# Mutating a minibinder against a YhgA-like protein

The target is a putative transposase from Lachnospiraceae, a YhgA-like domain-containing protein, of which this sequence may be a single domain.

Target: MVRLKGKNSDQLFKRLKENAEQGLKPTKADLVSLLLTPLMSGRLRIEERIIKSLNILQNSRELITEVELEKMQAVLYTLADKFLNETELSRVKEMIAMTKLGEMLVEDGIKRGIERGLEEGMEKGIVETCRV

The site is a mostly helical, hydrophobic surface edged by lysines and the target's N-terminal loop. An 80-residue minibinder meets it mainly through its second and third helices.

Starting binder: ESLKERIDEVVALFAVAAKVYNKEEFVKLIQKAMDKLEELKEVLEEEEEEEEEEEVEELLYELLLDVLSEIAVAAFEKSQ

Predicted starting complex, target first:
Amino acid sequence: MVRLKGKNSDQLFKRLKENAEQGLKPTKADLVSLLLTPLMSGRLRIEERIIKSLNILQNSRELITEVELEKMQAVLYTLADKFLNETELSRVKEMIAMTKLGEMLVEDGIKRGIERGLEEGMEKGIVETCRV
Amino acid sequence: ESLKERIDEVVALFAVAAKVYNKEEFVKLIQKAMDKLEELKEVLEEEEEEEEEEEVEELLYELLLDVLSEIAVAAFEKSQ
Repeated sequence: MVRLKGKNSDQLFKRLKENAEQGLKPTKADLVSLLLTPLMSGRLRIEERIIKSLNILQNSRELITEVELEKMQAVLYTLADKFLNETELSRVKEMIAMTKLGEMLVEDGIKRGIERGLEEGMEKGIVETCRV
Repeated sequence: ESLKERIDEVVALFAVAAKVYNKEEFVKLIQKAMDKLEELKEVLEEEEEEEEEEEVEELLYELLLDVLSEIAVAAFEKSQ
């Protein structure tokens, strides 16, 4: 699979972790770089990169507006939908459904994709708290 | 080449990428767009003071976020 040249997701995640341990917050450029990790080289599976990126974004909410956060989550979802299999995508859908992104996607005509992810997770008797 | 023309070229590449289903072709188009964005950044940084370079970098990443998010919405609408 072709990857972005000169970009390594392991190095980005390591740098952000080391910076966080020193009390340094990500820059906006760092957060946008997270959106590209599924296309970079690295040892983590694409699913794991998307999940890590979503977690870092949620922990960095104070650095960006709610609209910017929703845009970043939408980008990661689009890459997830393009590259992940159904099992992997289900985990990503669960995380996204627990955020305001789910509301925005429903309003903007992305409603079916998210509702299907929630419905698939609910076959196990999962309560309405976005565990699917 | 004007700044507007360089920005329009980047946006056009991302718009084409949004419509491509082949994963390898998609990545190649994104790479080409990223290369153009880095060229734009270098030109702007060569002409600016150090402090303005940080402002330029932020603007370019805001542009990238806006373009990527619009592509995400378009991809969802097309997939129905």

All structures and outcomes here are computed, and none has been tested experimentally. Every mutation is in the binder, and each mutant is compared with the running best, initially the starting design.

## K to D at position 23, F to Q at position 76

What follows from reversing a charge and making an aromatic position polar?

This mutant is expected to reduce affinity. Binder K23, in helix 2, lay against target F83, while binder F76, in helix 3, met target Y77 and I110. Both replacements offer less nonpolar surface, but the mutant cannot be placed reliably, so its contacts are unknown.

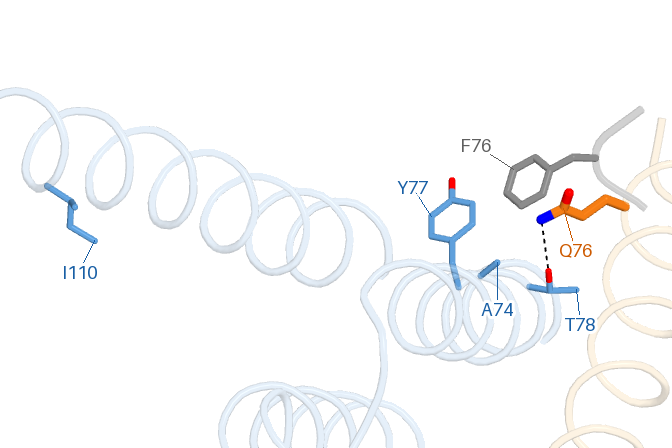
F to Q at position 76 near target Y77 and I110, with the old side chain gray, the new one orange and target residues blue. These views use one predicted model apiece and draw its polar contacts as dashes; some don't hold up in repeat predictions, and the text doesn't count them.

## A to E at position 72, Q to N at position 80

How does the binder fare with a new acid in helix 3 and a shorter terminal amide?

The pair is expected to reduce affinity. Binder A72 sat against target A74 and T78, and binder Q80 against target R112. No dependable pose emerges, though a glutamate may be too large and charged for the alanine's space.

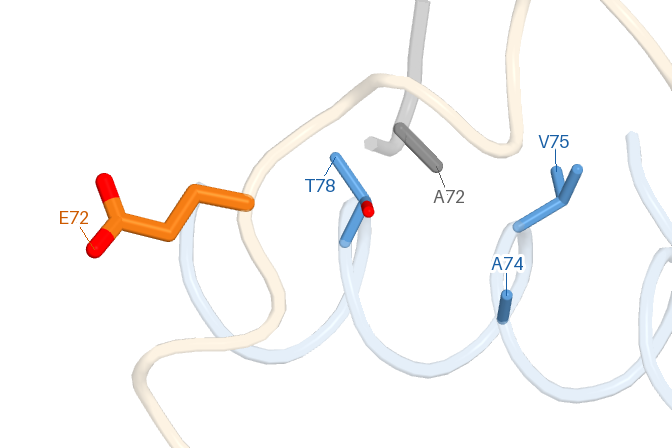
A to E at position 72, laid onto the earlier pose, with target A74, V75 and T78.

## L to I at position 68, F to V at position 76

What do two beta-branched side chains do in helix 3?

They are expected to reduce affinity, and the pose becomes uncertain. Binder L68 nestled against target L36 and V75. Isoleucine branches nearer the backbone and may fit differently, while valine has less reach than F76 toward target Y77 and I110.

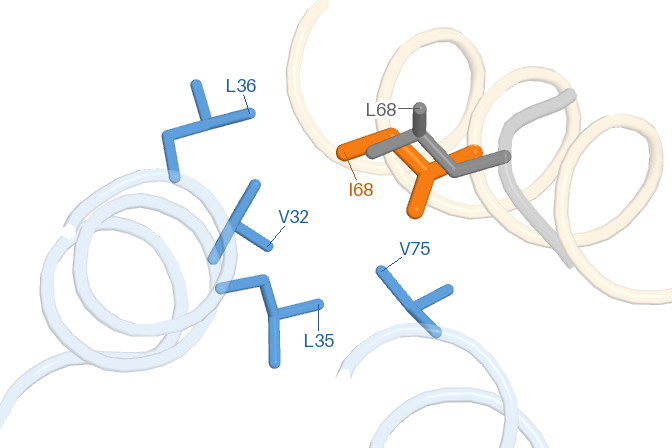
L to I at position 68, with target V32, L35, L36 and V75.

## Y to M at position 61, F to Q at position 76

What happens when two aromatics in helix 3 become flexible side chains?

This combination is expected to enhance affinity, and both mutations enter the running best. Binder M61 keeps the tyrosine's contacts with target A29 and V32 and adds target M1, whereas binder Q76 has no lasting contact.

The pose shifts: binder I30 and E38 gain target L4 and M1 respectively, while binder E24 and V27 leave target V2, and V27 also leaves target R3. Methionine may suit this hydrophobic patch, although its effect is not isolated. Evidently the F76 contacts are dispensable here.

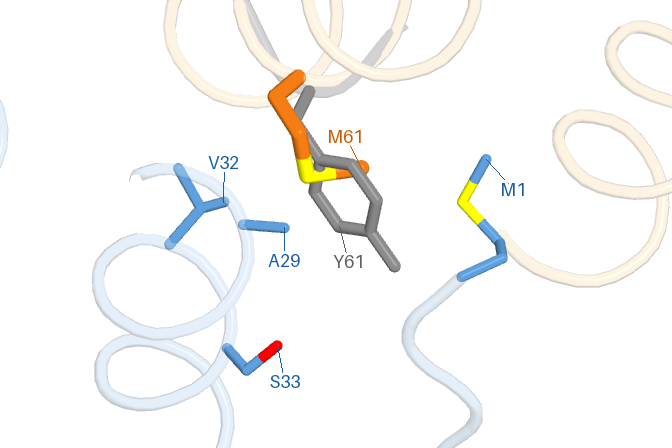
Y to M at position 61, with target M1, A29, V32 and S33.

## M to Y at position 61, L to A at position 64

What comes of restoring the tyrosine while trimming a nearby leucine?

The change is expected to reduce affinity sharply, with no reliable pose. Binder M61 covered target M1, A29 and V32, and binder L64 also met V32. Altering both plausibly disrupts the packing around that valine.

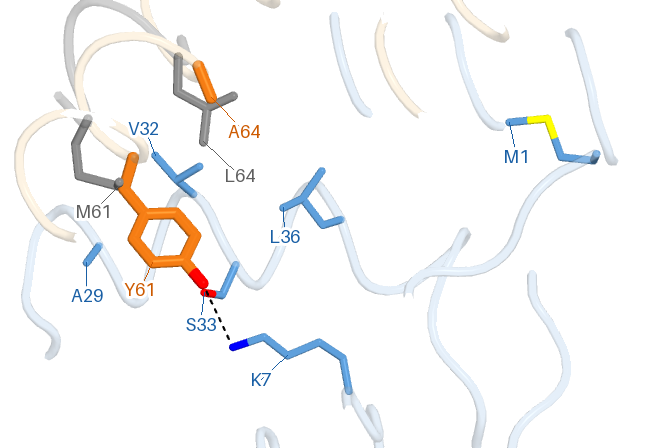
M to Y at position 61 and L to A at position 64, with target M1, A29, V32 and L36.

## E to D at position 47, A to V at position 75

How do conservative mutations at the margins fare?

These are expected to reduce affinity and leave the pose in doubt. Binder E47, in helix 2, had no persistent contact, and binder A75, in helix 3, only grazed target T78. Contacts explain little, though both replacements favor helices less than the originals.

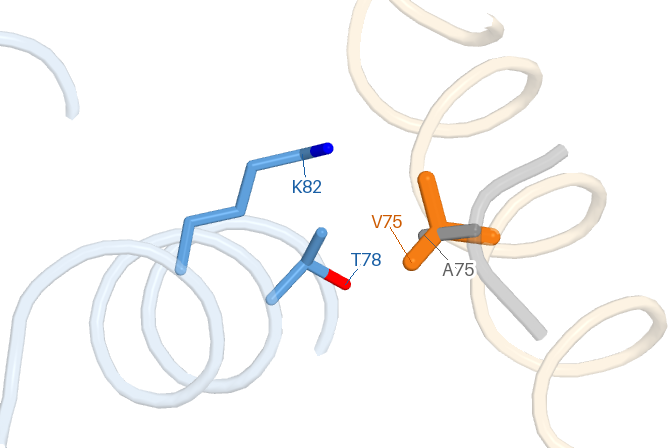
A to V at position 75, with target T78 and K82.

## K to Y at position 41, L to I at position 68

What if an aromatic in helix 2 accompanies isoleucine in helix 3?

The mutant is expected to reduce affinity greatly and cannot be positioned with confidence. Binder K41 leaned on target M1, and binder L68 on target L35, L36 and V75. This isoleucine again appears in a weaker prediction, but the tyrosine may contribute too.

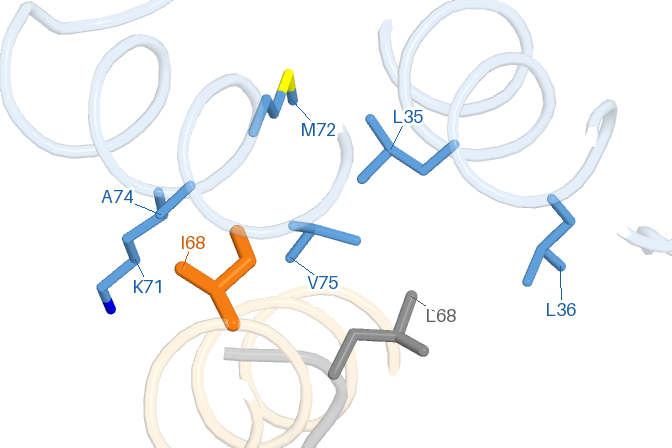
L to I at position 68, laid onto the earlier pose, with target L35, L36 and V75.

## F to D at position 26, M to F at position 34

What do an acid and a new ring do in helix 2?

Together they are expected to reduce affinity substantially, and no trustworthy pose remains. Binder F26 lay among target L39, L79, K82 and F83, a largely oily setting where burying aspartate would be costly. At position 34, a rigid ring replaces a flexible chain that met target V2 and L36.

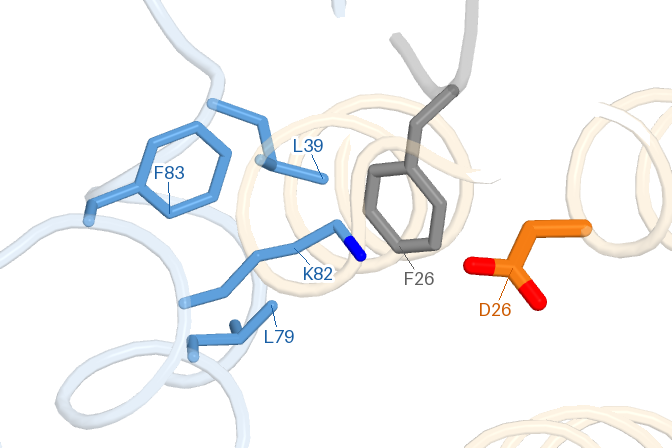
F to D at position 26, laid onto the earlier pose, with target L39, L79, K82 and F83.

## K to D at position 23, Q to N at position 31

What is the effect of shortening two polar side chains in helix 2?

Shortening them is expected to reduce affinity, with the pose unresolved. Binder K23 rested on target K82 and F83. Binder Q31 hydrogen-bonded to the backbone of target L4 and K5, which asparagine, one carbon shorter, may not reach.

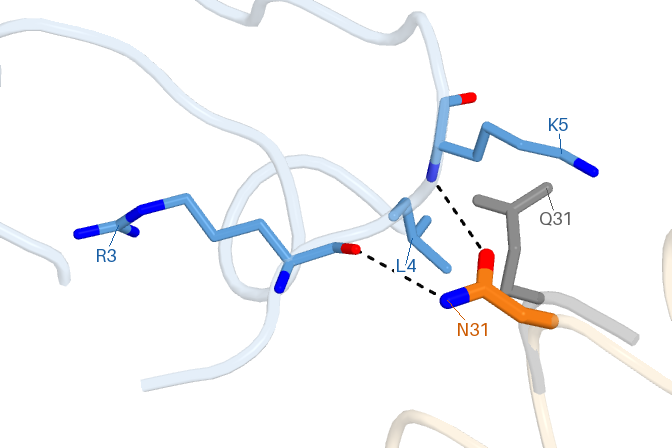
Q to N at position 31, with target R3, L4 and K5.

## F to W at position 26, E to P at position 62

How does a larger ring combine with a proline?

This pairing is expected to reduce affinity markedly, and its placement is unreliable. Tryptophan may crowd the space binder F26 filled beside target L39, L79, K82 and F83. Proline cannot make binder E62's salt bridge to target K28 and could also distort helix 3.

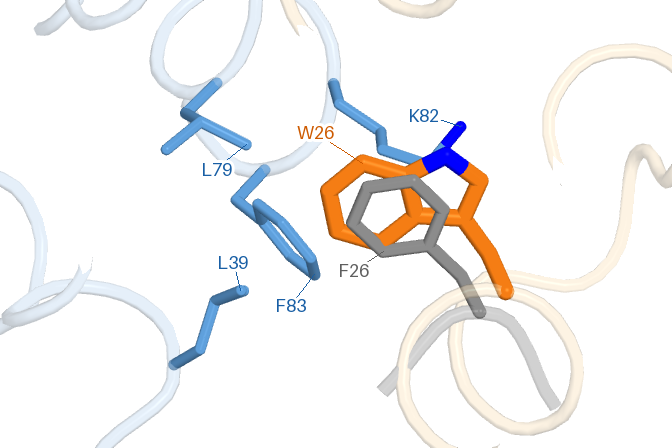
F to W at position 26, laid onto the earlier pose, with target L39, L79, K82 and F83.

## L to H at position 65, L to M at position 68

What happens when two leucines of helix 3 change together?

Replacing them is expected to reduce affinity greatly, without a credible pose. Binder L65 met target E68 and M72, and histidine is more polar. Methionine stays hydrophobic but may not match binder L68's fit against target L35, L36 and V75.

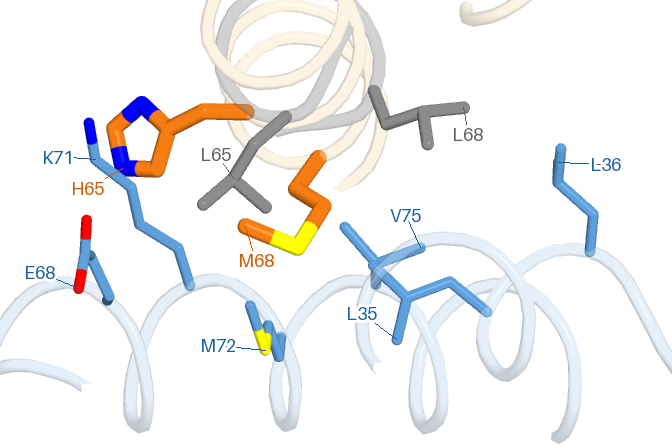
L to H at position 65 and L to M at position 68, laid onto the earlier pose, with target L35, L36, E68, M72 and V75.

## M to A at position 34, L to F at position 68

What results from moving bulk from helix 2 to helix 3?

The exchange is expected to reduce affinity steeply, and the pose is uncertain. Binder M34 and L68 both touched target L36. Alanine may leave a gap there, while phenylalanine may overfill the space beside target L35 and V75.

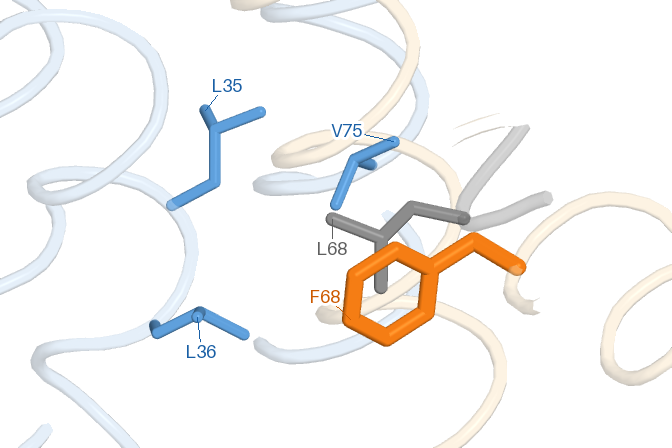
L to F at position 68, laid onto the earlier pose, with target L35, L36 and V75.

## S to Y at position 69, S to K at position 79

How does the binder respond to enlarging two serines in helix 3?

These mutations are expected to enhance affinity greatly, and both join the running best. Binder S69 touched only target K71, whereas Y69 also reaches target A74. Position 79 has no sustained contact before or after. The ring, covering a lysine's carbon chain and an alanine, is the likelier cause, but it is not tested alone.

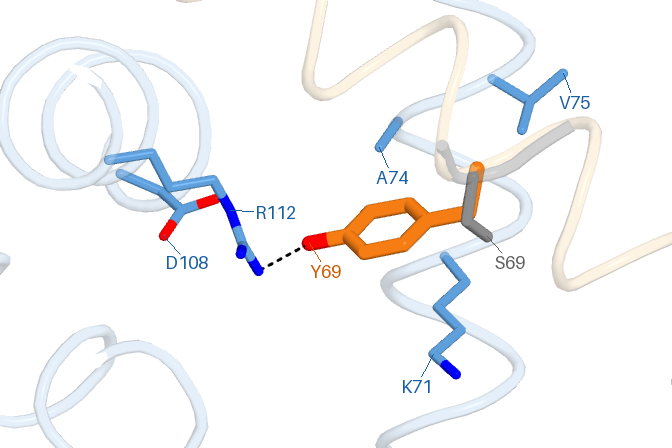
S to Y at position 69, with the old binder laid onto the new pose, near target K71, A74 and V75.

## E to A at position 52, E to S at position 62

What does removing two negative charges do?

It is expected to reduce affinity sharply. Position 52, in a binder loop, stays clear of the target. Binder S62 trades the salt bridge to target K28 for a hydrogen bond, and the closeness of like charges with target E68 disappears.

The pose shifts: binder L37 and K41 lose target M1, and binder V27 leaves target F83 for V2 and R3, with binder E24 also meeting target V2. The salt bridge may help hold the binder's orientation.

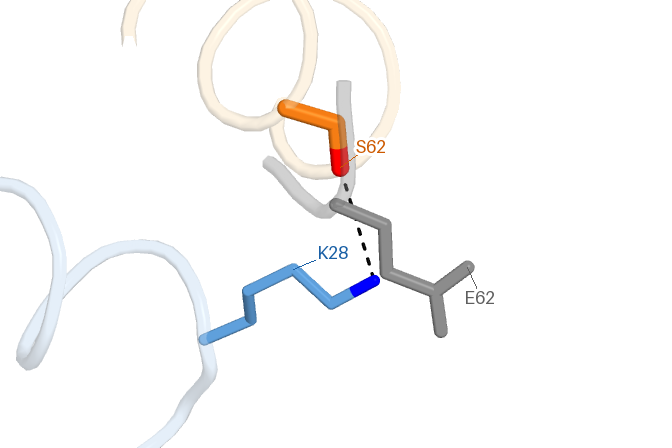
E to S at position 62, with target K28.

## K to D at position 23, E to S at position 62

What if the same serine comes with an acid in helix 2?

This mutant is also expected to reduce affinity sharply. Binder D23 keeps target F83 and adds a salt bridge to target K82, binder K79 meets target D81, and binder S62 again hydrogen-bonds to target K28.

As the pose moves, binder V27 again loses target F83, and binder L37 and K41 lose target M1. These repeated losses point toward the shared serine, and the new salt bridge does not make up for them.

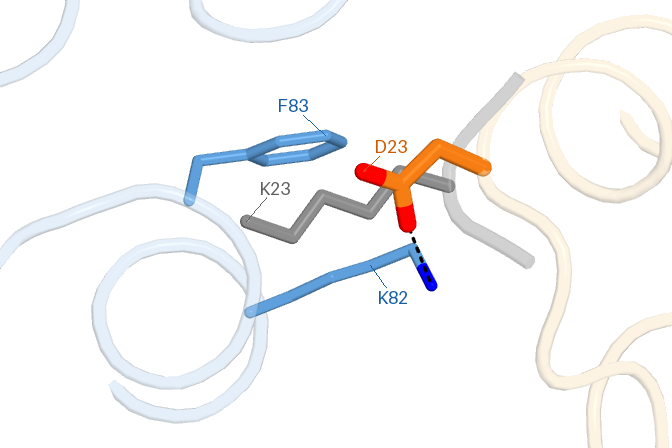
K to D at position 23, with target K82 and F83.

## K to R at position 41, E to K at position 57

How does swapping one base for another combine with a charge reversal?

The two are expected to reduce affinity. Binder R41 still rests on target M1, while binder K57, in helix 3, loses the glutamate's faint touch on target M1 and A29. Such small contact changes do not clearly explain the result.

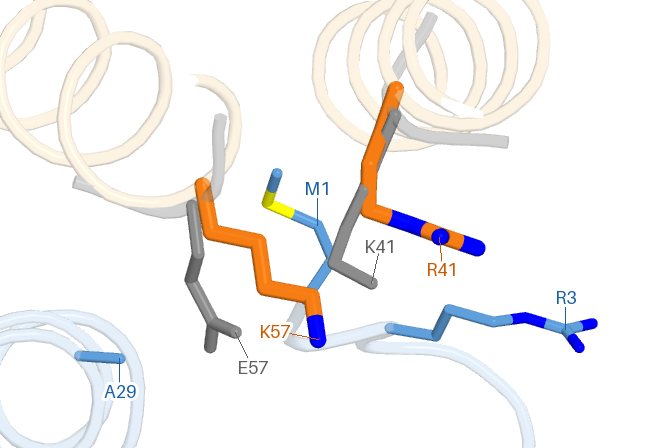
K to R at position 41 and E to K at position 57, with target M1, R3 and A29.

## K to W at position 41, L to E at position 65

What follows from making one position aromatic and another acidic?

This is expected to reduce affinity considerably, and no dependable pose appears. Tryptophan adds bulk where binder K41 met target M1. Glutamate replaces binder L65's hydrophobic contact with target M72 and may repel nearby target E68.

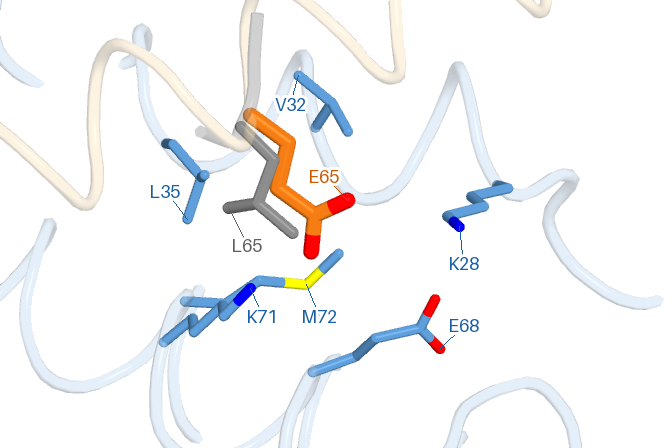
L to E at position 65, with target K28, E68, K71 and M72.

## The overall best design

The best design carries Y to M at position 61, S to Y at position 69, F to Q at position 76 and S to K at position 79. It is expected to enhance affinity greatly over the start, and its interface is predicted with confidence.

Final binder: ESLKERIDEVVALFAVAAKVYNKEEFVKLIQKAMDKLEELKEVLEEEEEEEEEEEVEELLMELLLDVLYEIAVAAQEKKQ

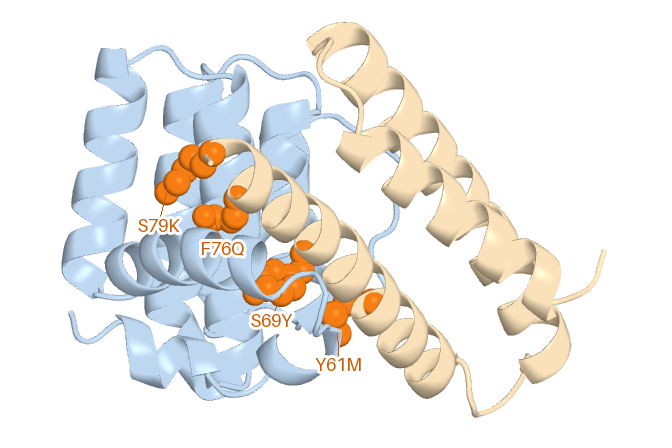
The final complex, with the target pale blue, the binder pale orange and side chains that differ from the start as orange spheres.

## What this target wants

The predictions favor a closely fitted hydrophobic center: binder F26 against target L39, L79, K82 and F83, binder M34 and L68 around target L36, binder L64 on target V32, and binder L65 on target M72. They also favor a flexible methionine at position 61, reaching target M1, A29 and V32, and a tyrosine at position 69 over target K71 and A74.

At the edges, the preferred design pairs binder E62 and D66 with target K28 and K71, and lays binder K23 and K41 against target F83 and M1. Position 76 needs no aromatic ring.

The predictions discourage acids at binder positions 23, 26, 65 and 72, reshaping L68, replacing K41 and giving up the E62 salt bridge. Since every mutant carries paired mutations, each single-position preference remains an inference.